A tryptophan stands on a short strand of the target, a bacterial HicB family antitoxin, between a loop and a neighboring helical surface. The binder is a 93-residue miniprotein.

Target sequence: MSEFRPEISHYTYRVTWSADDQEFVATCAEFPSLSWLATSQIEALQGLQEMLREVIADMAEQELAIHAAEEGMSLNQYVLRKLSAA

Starting binder: QLTYRRRAQIYAKYIPDPENPGAYYIVFTARVRTADGERRNVLVKFFIPAEEFESMTVEELIEEGEERVEELAEENGLPIEFEPSSARLQVVQ

Predicted starting complex, target first:
Amino acid sequence: MSEFRPEISHYTYRVTWSADDQEFVATCAEFPSLSWLATSQIEALQGLQEMLREVIADMAEQELAIHAAEEGMSLNQYVLRKLSAA
Amino acid sequence: QLTYRRRAQIYAKYIPDPENPGAYYIVFTARVRTADGERRNVLVKFFIPAEEFESMTVEELIEEGEERVEELAEENGLPIEFEPSSARLQVVQ
Repeated sequence: MSEFRPEISHYTYRVTWSADDQEFVATCAEFPSLSWLATSQIEALQGLQEMLREVIADMAEQELAIHAAEEGMSLNQYVLRKLSAA
Repeated sequence: QLTYRRRAQIYAKYIPDPENPGAYYIVFTARVRTADGERRNVLVKFFIPAEEFESMTVEELIEEGEERVEELAEENGLPIEFEPSSARLQVVQ
């Protein structure tokens, strides 16, 4: 999906050192509540971008709908089945 | 040793269903310490029916995410330990 998500490459990122955490912290202006910590600046930035792909994907709705349709279920039935399969 | 003092993040996005109550798509992340002493990030994603999600506290959501991480770690034979945690919760509709 990387080609499908050029928008996150356009986001405004910041990587700073956190003395409290003793690690680098990556954040972005577009999702100010999200962060990713790592021992290097590059790992922090890359981890944040990986998390962003999971968070902003319209794909969450599309993947769930696709999986539900493949099972012949409504969205709610599919979600309930996945939770009960523990 | 110095450990991070806050490490759970909970992103929740409401997914509507035109014929039924919807569900929340959850992305849960946490920092864990593995047996080699290294700190690592973990990420799990799952869905919770909307009625259930709306009745849960942030603490209950953390517990749910941690259970899923523990299940994954057990399946892979990787002993982990959660460090002291609090959470940031972001809900998107």

Every structure and outcome here is a computed prediction, with no laboratory measurement behind it. Each candidate carries replacements in the binder and is compared with the template, the best design so far.

## Candidate 1: R7K and P49Q

The replacements R7K and P49Q together worsen predicted binding. Binder R7, on the first strand, has no lasting target contact, while P49, on the third, rests against target L80 and L83. The candidate cannot be placed reliably, and the two effects cannot be separated.

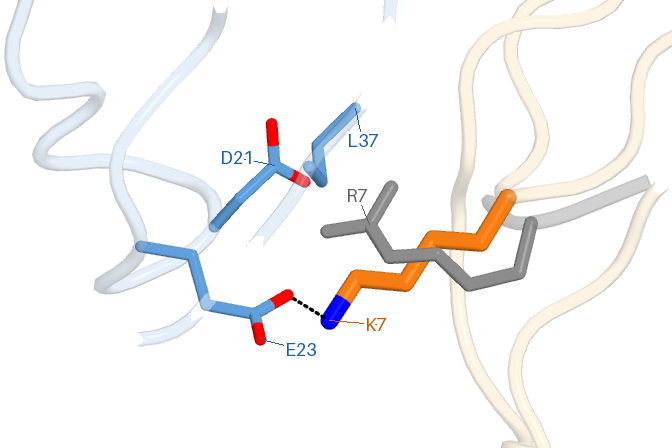
R7K near target D21, E23 and L37, with the old side chain gray, the new one orange and target residues blue. Throughout, dashed lines are the polar contacts of just the one model drawn; the description keeps to bonds found in a majority of the models.

## Candidate 2: Y25H

Swap in Y25H and the binder is predicted to be weaker. On the second strand, the tyrosine hydrogen-bonds to the backbone of target E54 and touches A60. Histidine leaves the placement uncertain, perhaps because its ring is smaller and more polar.

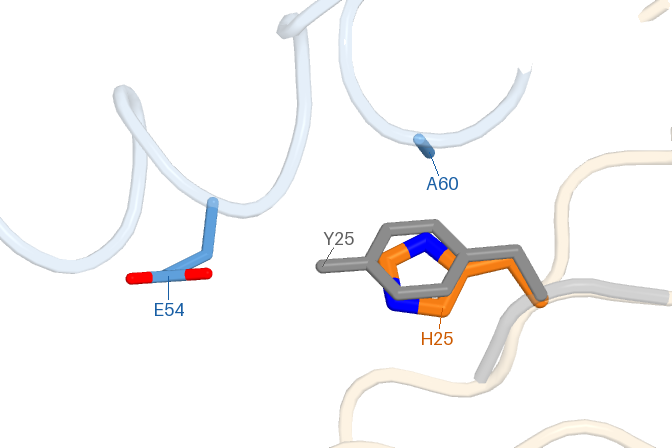
Y25H laid onto the earlier pose, with target E54 and A60.

## Candidate 3: Y11F

The expectation for Y11F is much stronger binding. The first-strand tyrosine touches target V55 and hydrogen-bonds to its backbone. With phenylalanine the binder shifts, and the ring settles among target F4, F31, L34 and M59. Removing the hydroxyl probably suits this nonpolar pocket, where a buried polar group would be costly. The backbone of binder I10 also gains a hydrogen bond to target S33. This candidate becomes the template.

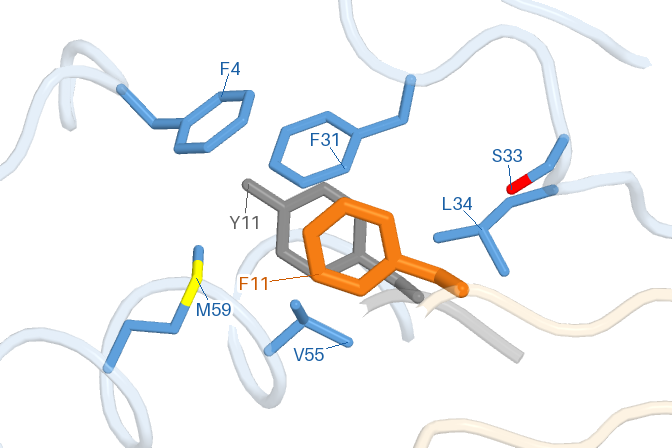
Y11F with target F4, F31, S33, L34, V55 and M59.

## Candidate 4: I15Y

With I15Y, modelled binding improves. Farther along the first strand, isoleucine reaches only target Q62. Tyrosine lies across M59, Q62, E63 and I66 and hydrogen-bonds to E63, so broader coverage of this helix may explain the gain. The replacement is carried forward.

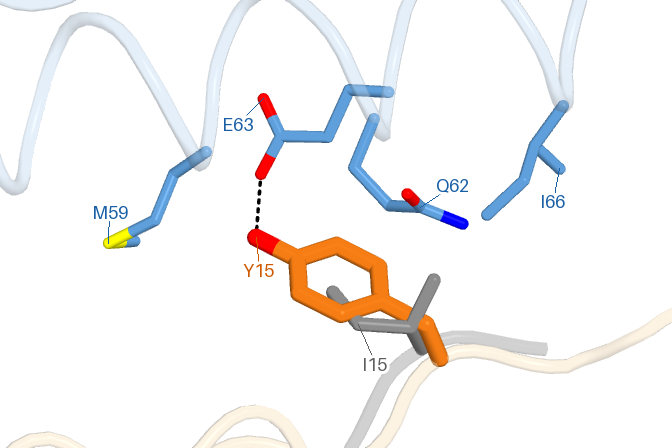
I15Y with target M59, Q62, E63 and I66.

## Candidate 5: Y15D

Putting in Y15D gives a far weaker predicted binder. The tyrosine's helix contacts disappear, the binder moves, and aspartate touches target H67 instead. A short, negatively charged side chain is plausibly a poor match for acidic E63 and nonpolar I66.

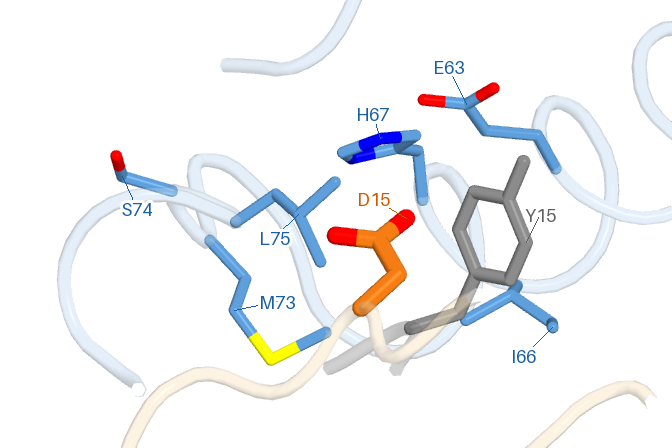
Y15D, with the old binder laid onto the new pose, beside target E63, I66, H67, M73, S74 and L75.

## Candidate 6: N41Y

N41Y is expected to weaken binding greatly. The third-strand asparagine lies against target W36 and hydrogen-bonds to the backbone of L37. Tyrosine touches both but loses the bond, and the binder shifts. A compact amide seems to fit this strand edge better than a bulky ring.

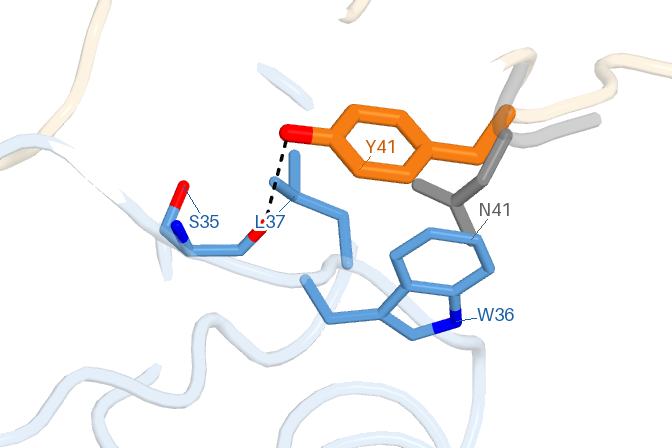
N41Y with target S35, W36 and L37.

## Candidate 7: Y25Q

For Y25Q, computed binding falls sharply. In the current template, the tyrosine covers target D58 and M59 and hydrogen-bonds to D58. Glutamine could also donate a hydrogen bond, yet no dependable arrangement emerges, which suggests that the ring matters.

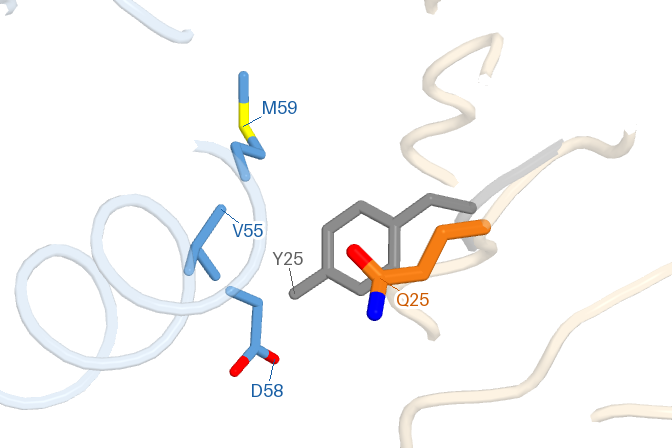
Y25Q laid onto the earlier pose, with target V55, D58 and M59.

## Candidate 8: Y15H

Introduce Y15H and predicted binding weakens. The binder shifts, and histidine keeps none of the tyrosine's hold on the target helix from M59 to I66. Aromatic character alone is apparently insufficient when the ring is small and polar.

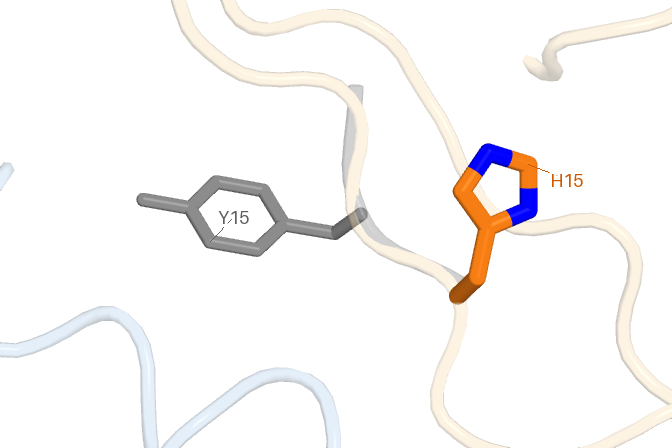
Y15H, with the old binder laid onto the new pose and no target residue close enough to draw.

## Candidate 9: Y15R and R39S

Together, Y15R and R39S are expected to weaken binding severely. Besides the tyrosine's helix contacts, the pair removes a third-strand arginine that forms a salt bridge with target E23 and a hydrogen bond to the backbone of D21. The complex becomes uncertain, and either loss could be responsible.

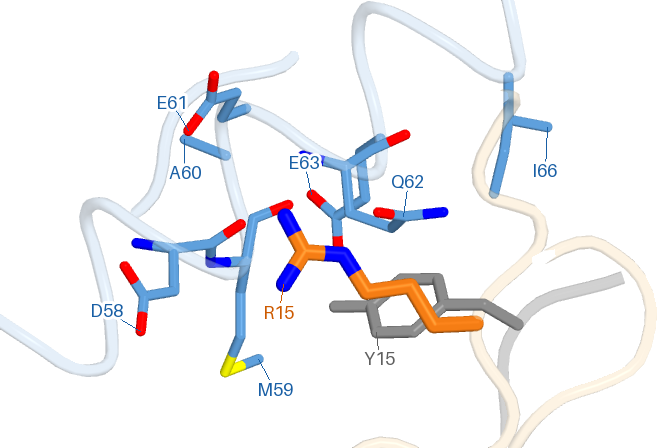
Y15R laid onto the earlier pose, with target D58, M59, A60, E61, Q62, E63 and I66.

## Candidate 10: F11L and N41Y

Combining F11L with N41Y makes modelled binding much worse. The template's contacts with the target pocket at F31, L34 and M59, and with W36 and L37, give way to an unresolved placement. N41Y is already damaging alone, so little can be inferred about leucine.

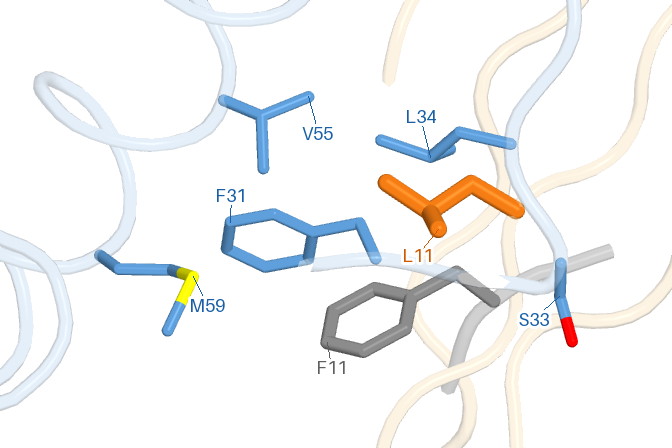
F11L with target F31, S33, L34, V55 and M59.

## Candidate 11: Y25K

Substitute Y25K and the predicted binder is far weaker. Lysine might be expected to pair with target D58, but the candidate finds no reliable position. Charge apparently cannot replace a broad ring lying over D58 and M59.

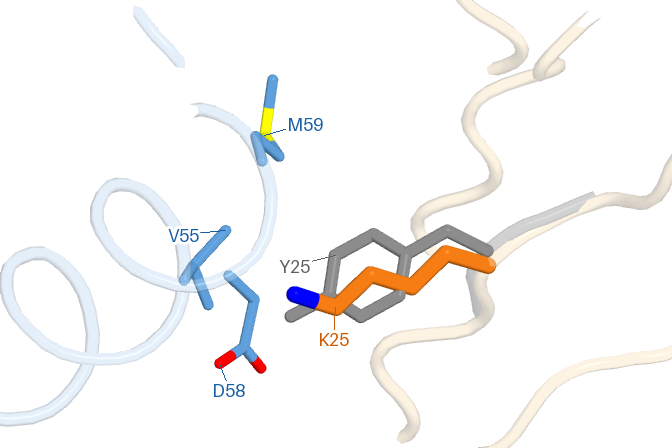
Y25K laid onto the earlier pose, with target V55, D58 and M59.

## Candidate 12: Q9S and T29V

Q9S and T29V are jointly expected to strengthen binding. On the first strand, glutamine merely touches target S33, whereas serine hydrogen-bonds to the backbone of S33 and S35 and to the S35 side chain, and touches L34. On the second strand, valine keeps threonine's contact with target M51 and adds W36. A short polar group suits the loop, and a methyl in place of a hydroxyl suits the nonpolar patch, but neither can be credited alone. Both enter the template.

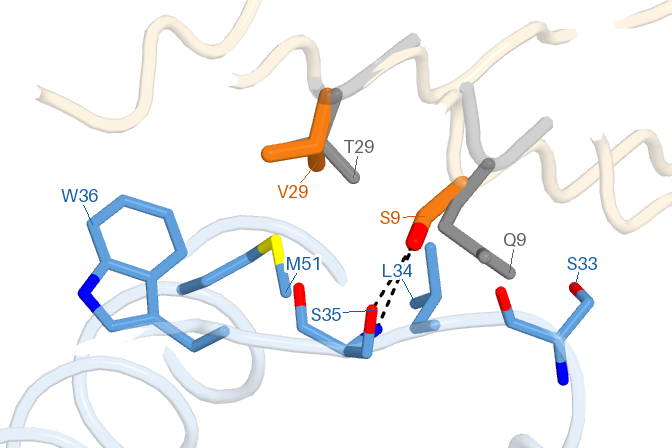
Q9S and T29V with target S33, L34, S35, W36 and M51.

## Candidate 13: R6P and E83L

With R6P and E83L, predicted binding holds about level. Both positions lie in binder loops and make no persistent target contact before or after, which probably explains the tolerance. The template stays.

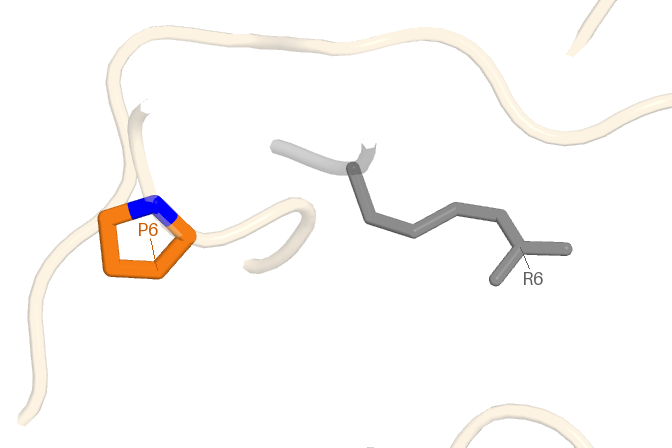
R6P, with the old binder laid onto the new pose and no target residue close enough to draw.

## Candidate 14: Y15I

Swap in Y15I and modelled binding is much like the template's. Isoleucine loses target E63 but keeps Q62 and I66, while binder P16 and Y25 gain contacts on that helix. These may compensate, although the contacts do not settle why tyrosine's earlier advantage fades. Tyrosine is retained.

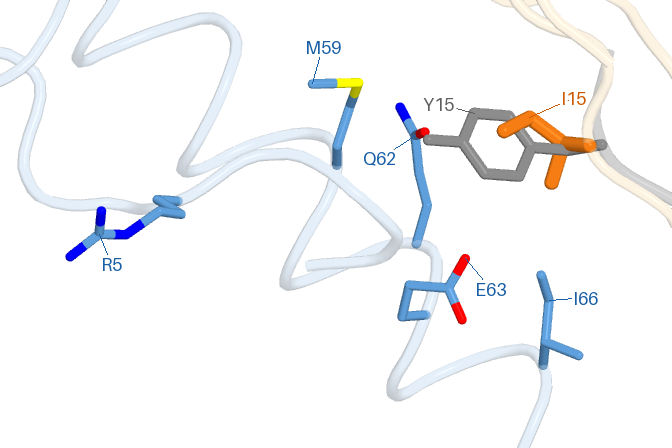
Y15I with target R5, M59, Q62, E63 and I66.

## Candidate 15: I10R

I10R is expected to weaken binding markedly. The first-strand isoleucine hydrogen-bonds through its backbone to target S33, which arginine only grazes. The binder shifts, and its S9 loses a hydrogen bond to target S35. Arginine has the same backbone groups, so the effect is presumably indirect, perhaps through the strand's alignment.

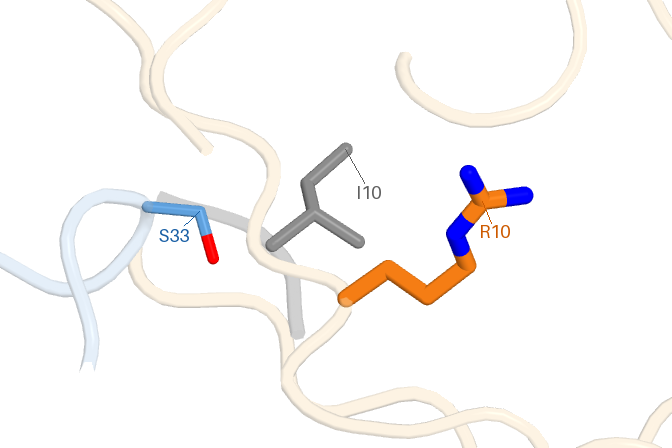
I10R, with the old binder laid onto the new pose, beside target S33.

## Candidate 16: F11I and V29M

Under F11I and V29M, computed binding drops steeply. Isoleucine keeps target F31 and L34 but loses M59, while methionine touches W36 and M51 as valine does, and the binder shifts. An underfilled pocket or crowding beside W36 could each be the cause.

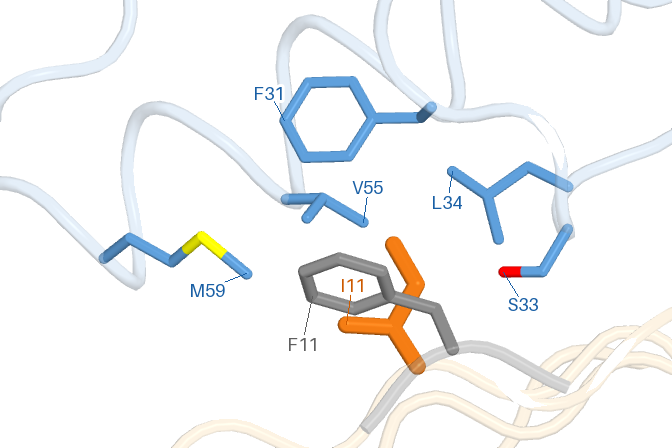
F11I with target F31, S33, L34, V55 and M59.

## Candidate 17: Y25F

Putting in Y25F leaves predicted binding about the same. Phenylalanine still covers target D58 and M59, without the hydrogen bond to D58. Set beside histidine, glutamine and lysine, this points to the six-membered ring as the useful feature. The template is unchanged.

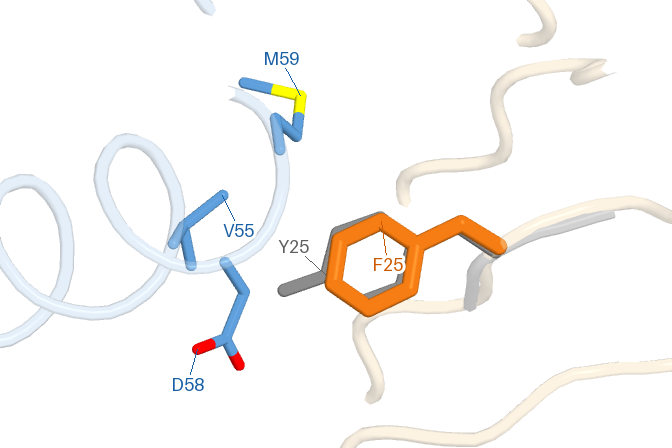
Y25F with target V55, D58 and M59.

## Candidate 18: Y15F and R88K

Y15F with R88K is expected to leave binding roughly unchanged. Phenylalanine lies against target M59, Q62 and I66, giving up the bond to E63, which again looks dispensable. On the fifth strand, lysine only brushes target S33, where arginine makes fuller contact. Neither replacement is kept.

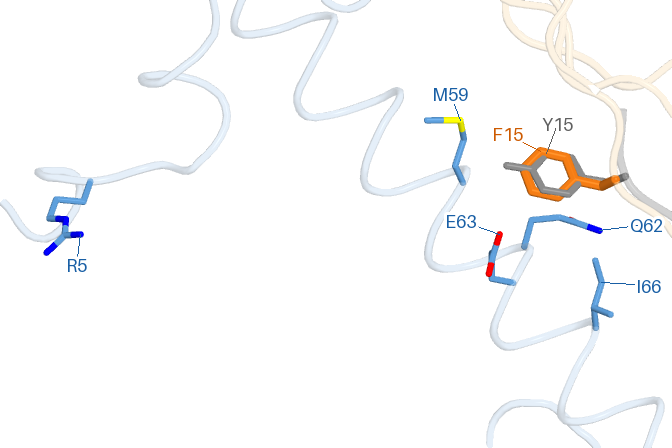
Y15F with target R5, M59, Q62, E63 and I66.

## What the target asks of a binder

The best design is candidate 12, carrying Q9S, Y11F, I15Y and T29V. It has a confidently modelled interface and is predicted to bind far better than the start.

Final binder: QLTYRRRASIFAKYYPDPENPGAYYIVFVARVRTADGERRNVLVKFFIPAEEFESMTVEELIEEGEERVEELAEENGLPIEFEPSSARLQVVQ

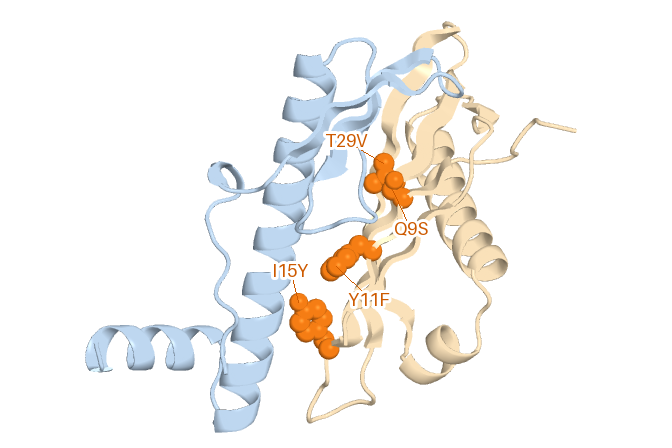
The whole final complex, with the target pale blue, the binder pale orange and side chains that differ from the start as orange spheres.

The predictions favor a binder sheet with nonpolar side chains at three places. Position 11 does best with phenylalanine, in the pocket of target F31, L34 and M59. Position 25 needs tyrosine or phenylalanine over target D58 and M59. Position 15 accepts tyrosine, isoleucine or phenylalanine against target Q62 and I66. The hydroxyls at binder positions 15 and 25 appear optional.

Along the target's loop and strand, the predictions favor close backbone hydrogen bonding from binder I10 and N41, and S9 in combination with V29 beside target W36 and M51. Binder R7, R31, R39 and K45 pair with acidic target residues in the final model, though their individual contributions are untested.

The choices to avoid are tyrosine at binder positions 11 and 41, arginine at 10, aspartate or histidine at 15, and histidine, glutamine or lysine at 25.